Client: My target is a phage gp6-like head-tail connector protein from Thermoactinomycetaceae, possibly one domain of it: MEELVNVVTLEEAKHHLRVEINEDDTYIESLIQVASQQAGTYTRRPWSYYGANVPLPIKQAILLIIGHLYENRESGTIPLQAEYLLQPYKLWLL

The starting design is a 90-residue minibinder: SSNLSFKELAEALELFFDYAEELLKEYGTEEYKKEAVKMRKAIRKMIEENPDDEEVIEIIKDQIDQIMFYAKKVGKVDPKKEKLYKEVMS

Where does it sit?

Consultant: Mainly on the target's C-terminal stretch, Gln87 to Leu94, where a helix gives way to a loop. Binder helices 2 and 3 supply most contacts, surrounding target Trp92 and reaching target Arg45 and Pro55. All structures and mutation effects here are inferred from computational predictions, not measured. Each variant is built on and compared with the reference, the best binder so far.

Client: What do p.Glu35Gln, p.Met39Phe and p.Glu55Asn do together?

Consultant: Predicted affinity decreases sharply. In the reference, Glu35 forms a salt bridge with target Lys90, Met39 lies against target Gln87, Lys90 and Trp92, and Glu55 hydrogen-bonds to target Tyr89. The variant has no reliable placement, and no single mutation can be blamed.

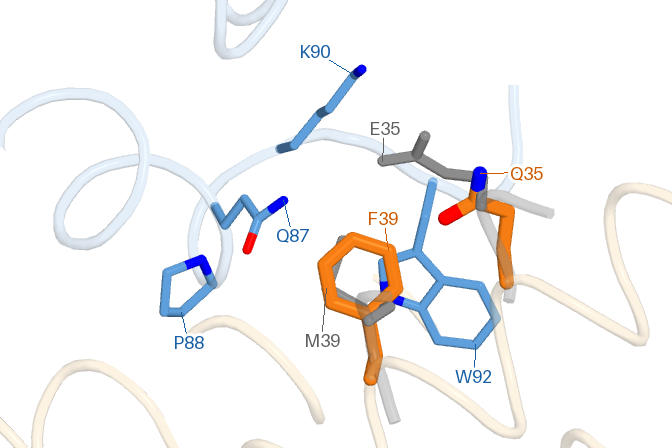
Mutations p.Met39Phe and p.Glu35Gln near target Gln87, Lys90 and Trp92, with old side chains gray, new ones orange and target residues blue. Here and below, any dashes link polar atoms that lie close in one sampled model; some don't hold up in repeat predictions, and the text doesn't count them.

Client: What about p.Ala36Val, p.Glu55Asp and p.Gln66Phe?

Consultant: They are computed to be strongly unfavorable. Ala36 touches target Trp92, Glu55 bonds to target Tyr89, and Gln66 hydrogen-bonds to the target backbone at Trp92 and Leu93. Phenylalanine's side chain cannot make those bonds, though three changes and an uncertain pose leave the cause open.

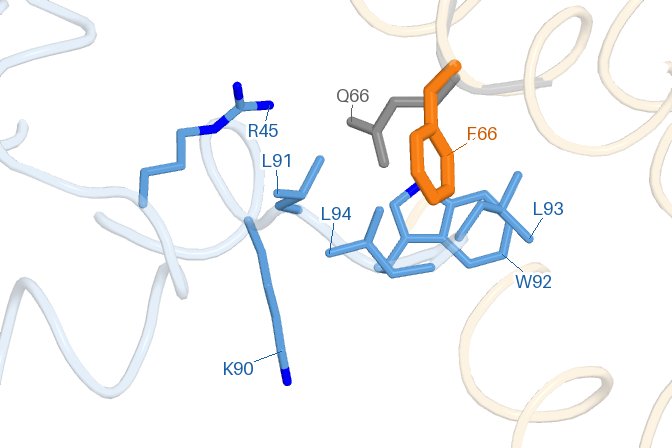
Mutation p.Gln66Phe, overlaid on the earlier pose, beside target Leu91, Trp92 and Leu93.

Client: And p.Glu55Lys alone?

Consultant: Predicted affinity decreases steeply. Glu55 rests against target Pro55 and hydrogen-bonds to target Tyr89, while the lysine variant cannot be placed confidently. Lysine reverses the charge and cannot accept a hydrogen bond, which suggests an acceptor matters here.

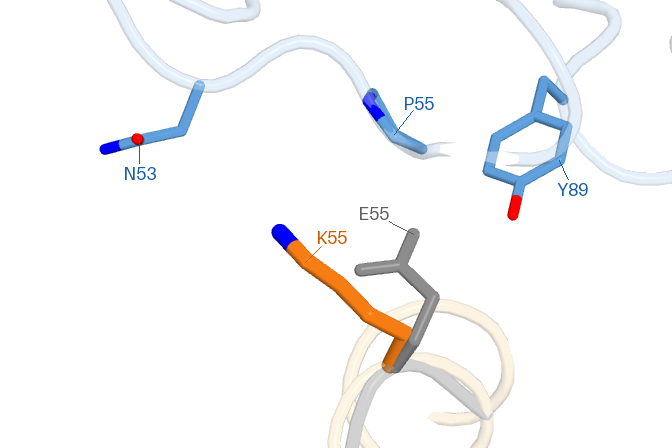
Mutation p.Glu55Lys, overlaid on the earlier pose, near target Pro55 and Tyr89.

Client: How does p.Lys73Asp fare?

Consultant: It is computed to be unfavorable. Lys73 hydrogen-bonds to the backbone of target Leu94, whereas the shorter, acidic aspartate finds no lasting partner. New packing elsewhere, including binder Gln66 and Phe69 against that leucine, apparently fails to compensate.

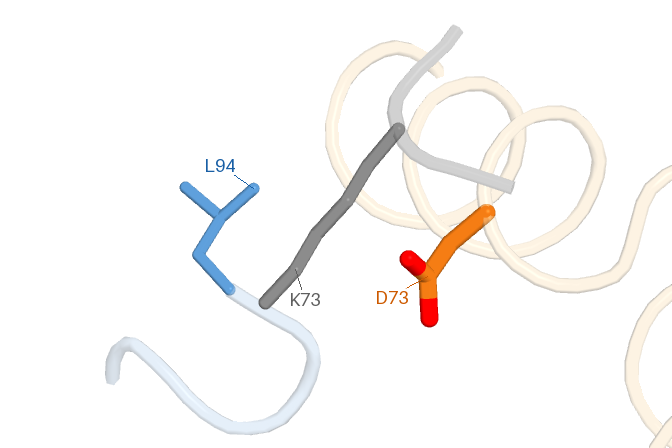
Mutation p.Lys73Asp beside target Leu94.

Client: What happens with p.Ala36Glu?

Consultant: There is a large decrease in predicted affinity. Ala36 sits against target Trp92, and burying a carboxylate beside that ring is probably costly, although no dependable structure shows where it goes.

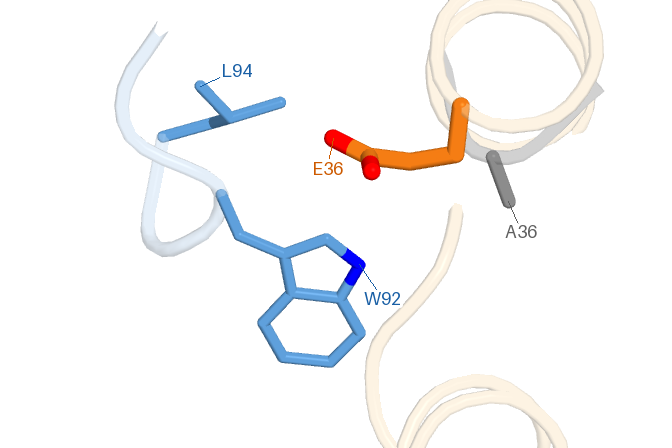
Mutation p.Ala36Glu with target Trp92 and Leu94.

Client: And p.Gln63Leu?

Consultant: It is computed to be very unfavorable. Gln63 hydrogen-bonds to target Trp92, which a leucine side chain cannot do. The new pose is uncertain, but the tryptophan may need a polar partner.

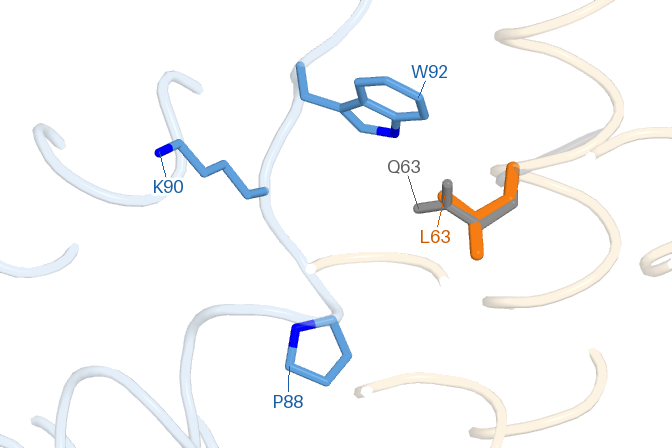
Mutation p.Gln63Leu, overlaid on the earlier pose, near target Pro88 and Trp92.

Client: And p.Gln63His?

Consultant: Predicted affinity increases, making this the reference. His63 keeps the hydrogen bond to target Trp92 and adds one to the backbone of target Pro88. Its ring can both donate and accept, plausibly bridging the two. Binder Phe17 also gains contact with that tryptophan, while binder Glu35 and Lys38 let go of target Gln87.

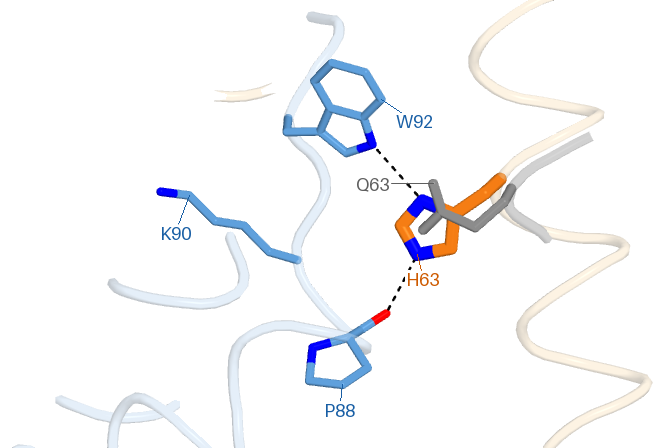
Mutation p.Gln63His near target Pro88 and Trp92.

Client: What comes of p.Leu24Arg, p.Glu35Asp and p.Ile59Met?

Consultant: Predicted affinity decreases greatly. Leu24 only grazes target Trp92 and Leu93, Glu35 pairs with target Lys90, and Ile59 covers target Pro88 and Tyr89. A shorter acid might strain the salt bridge, but the effects are inseparable and the new contacts unresolved.

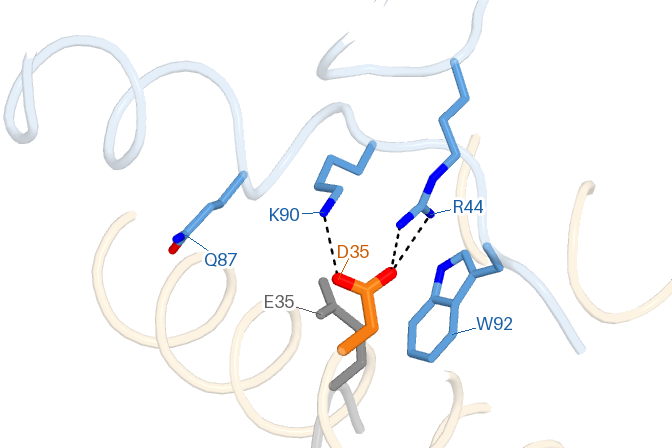
Mutation p.Glu35Asp with target Gln87, Lys90 and Trp92.

Client: How about p.Asp62Trp?

Consultant: That is computed to be highly unfavorable. Asp62 makes a salt bridge with target Arg45, and the variant settles into no trustworthy arrangement. Lost charge pairing, added bulk or both could be responsible.

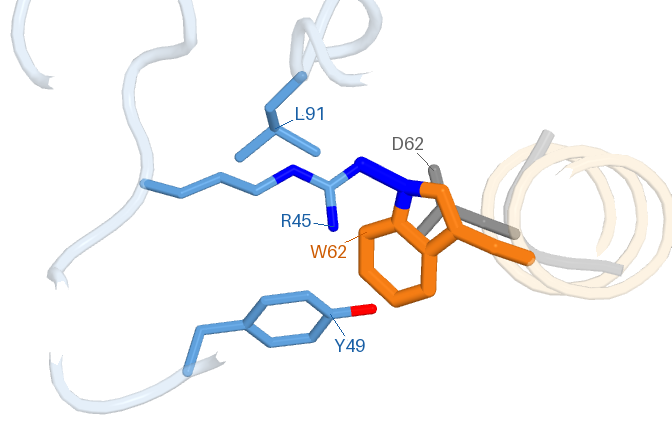
Mutation p.Asp62Trp near target Arg45, Tyr49 and Leu91.

Client: What do p.Leu24Trp, p.Ala42Leu and p.Gln66Tyr give?

Consultant: A steep decrease in predicted affinity. Leu24 is peripheral, Ala42 meets target Gln87, and Gln66 bonds to the target backbone at Lys90, Trp92 and Leu93. Every replacement is larger, so crowding is plausible, but the geometry is too uncertain to tell.

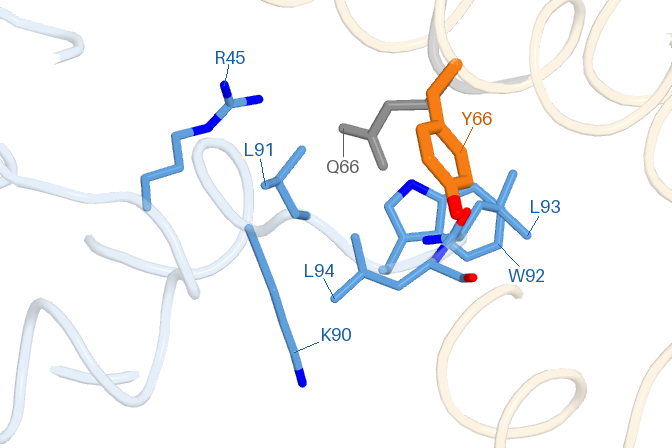
Mutation p.Gln66Tyr, overlaid on the earlier pose, along target Lys90 to Leu94.

Client: What does p.Met39Ala do?

Consultant: Predicted affinity decreases. Met39 spans target Gln87 and Trp92, whereas alanine reaches only the tryptophan. Losing the glutamine contact may explain it, and binder Lys38 also ends up near the like charge of target Lys90.

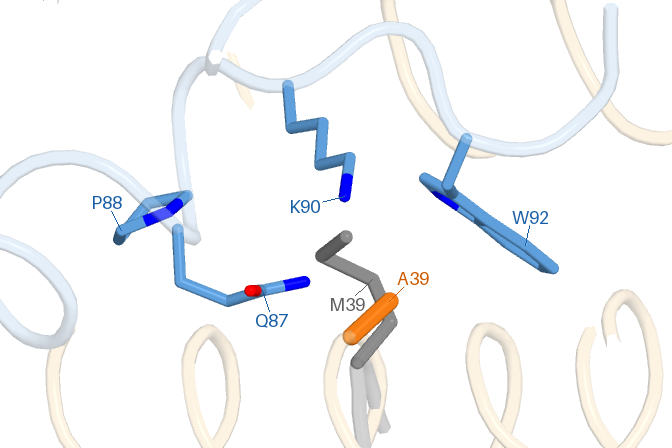
Mutation p.Met39Ala with target Gln87 and Trp92.

Client: What does p.Met39Thr do?

Consultant: It is computed to be favorable and joins His63 in the reference. Thr39 still touches target Trp92 and now hydrogen-bonds to target Gln87, so a small side chain seems to work if it serves both. Binder Glu35 and Lys38 regain that glutamine, and Lys38 adds a hydrogen bond to target Tyr42.

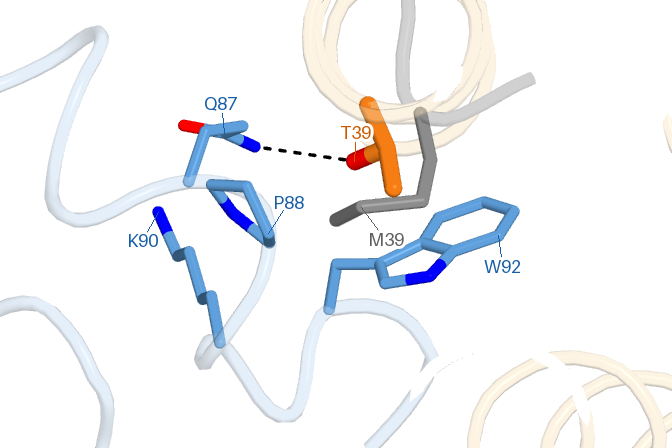
Mutation p.Met39Thr with target Gln87 and Trp92.

Client: And p.Ala42Leu by itself?

Consultant: Predicted affinity decreases sharply. Ala42 nestles among target Tyr84, Gln87 and Pro88, and leucine loses the proline. Binder Lys38 also loses target Tyr42, and binder Lys45 loses target Tyr84, as though the extra bulk wedges the helices apart.

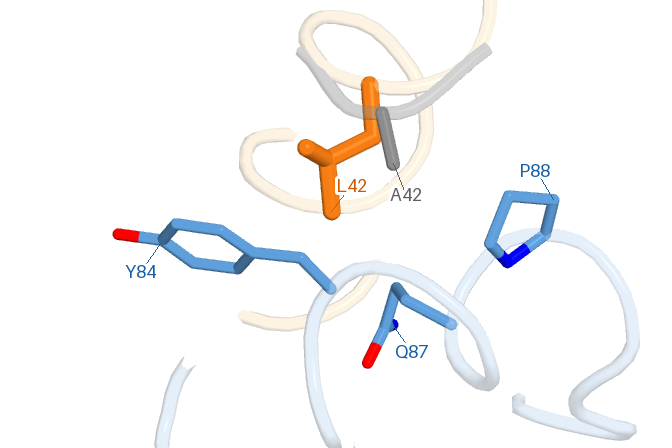
Mutation p.Ala42Leu among target Tyr84, Gln87 and Pro88.

Client: What about p.Leu24Tyr, p.Ala36Gly and p.Lys38Gln?

Consultant: The combination is computed to be strongly unfavorable. Leu24 brushes target Trp92, Ala36 rests on it, and Lys38 engages target Tyr42 and Gln87. Glycine removes a packing methyl and may loosen the helix, but its share is unknown, and no credible pose emerges.

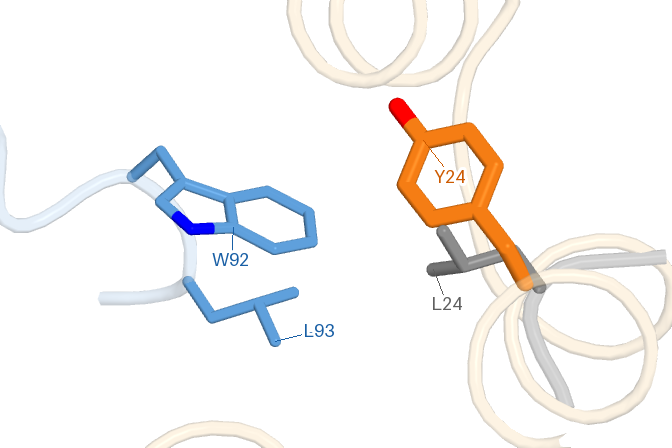
Mutation p.Leu24Tyr, overlaid on the earlier pose, near target Trp92 and Leu93.

Client: How does p.Lys41Ile fare?

Consultant: Predicted affinity is essentially unchanged, so the reference stays. Either side chain merely skims target Tyr84, which probably explains the indifference.

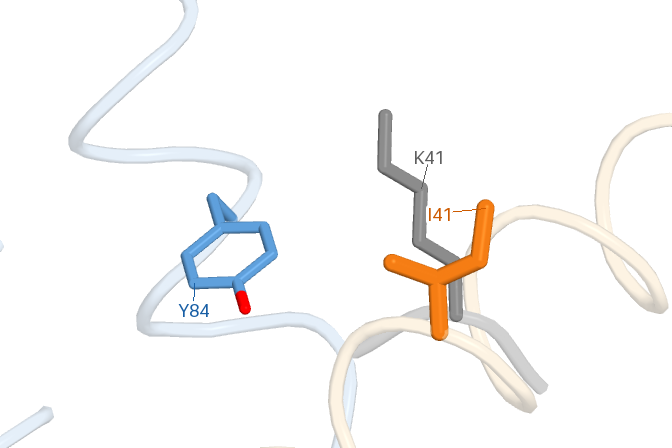
Mutation p.Lys41Ile beside target Tyr84.

Client: And p.Ala36Leu, p.Lys41Ile and p.Ile43Val together?

Consultant: Predicted affinity increases, and all three enter the reference. Each keeps its partner: Leu36 meets target Trp92, Ile41 skims target Tyr84, and Val43 touches target Pro88. Binder His63 now packs against that proline, while binder Phe17 leaves the tryptophan. Leucine may cover the ring better and valine may free some room, but neither is tested alone.

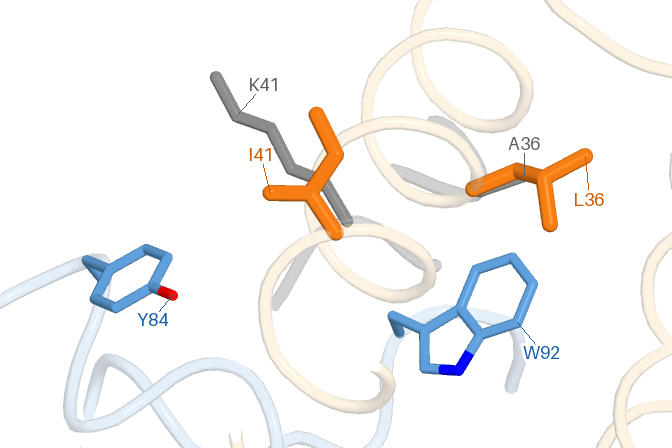
Mutations p.Ala36Leu and p.Lys41Ile with target Tyr84 and Trp92.

Client: What happens with p.Val43Trp?

Consultant: It is computed to be unfavorable. Both residues contact target Pro88, but the large ring seems to shift the interface. Binder Glu55 loses its hydrogen bond to target Tyr89 and binder Lys45 leaves target Tyr84, apparently outweighing gains such as a salt bridge between binder Lys38 and target Glu83.

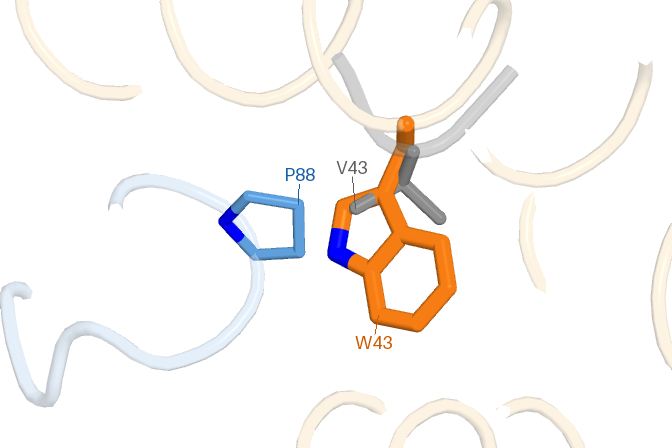
Mutation p.Val43Trp beside target Pro88.

Client: Which design is best overall?

Consultant: The one carrying p.Ala36Leu, p.Met39Thr, p.Lys41Ile, p.Ile43Val and p.Gln63His. Its predicted affinity is far above the starting design's, and its interface is modelled confidently. Its sequence is: SSNLSFKELAEALELFFDYAEELLKEYGTEEYKKELVKTRIAVRKMIEENPDDEEVIEIIKDHIDQIMFYAKKVGKVDPKKEKLYKEVMS

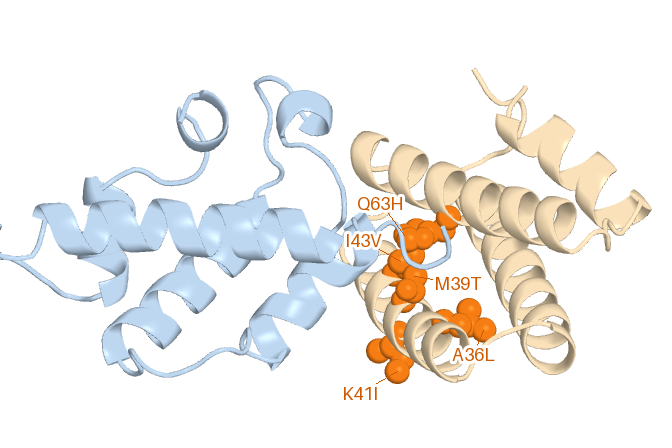
The final complex, with the target pale blue, the binder pale orange and side chains that differ from the start as orange spheres.

Client: So what does this target want from a binder?

Consultant: The predictions favor nonpolar cover for target Trp92 and Leu93, from binder Tyr32, Leu36, Ile67 and Tyr70, combined with well-placed hydrogen bonds. Binder His63 links target Trp92 to the Pro88 backbone, binder Thr39 engages target Gln87, and binder Gln66 holds the target loop's backbone. They also favor keeping the binder's acids: Glu55 for target Tyr89, Asp62 for target Arg45 and, less certainly, Glu35 for target Lys90.

Against the target helix, they favor a small residue at binder position 42 and a modest aliphatic one at 43. On the binder, they argue against bulk at those two positions, acids at 36 or 73, lysine at 55, tryptophan at 62, alanine at 39 and leucine at 63.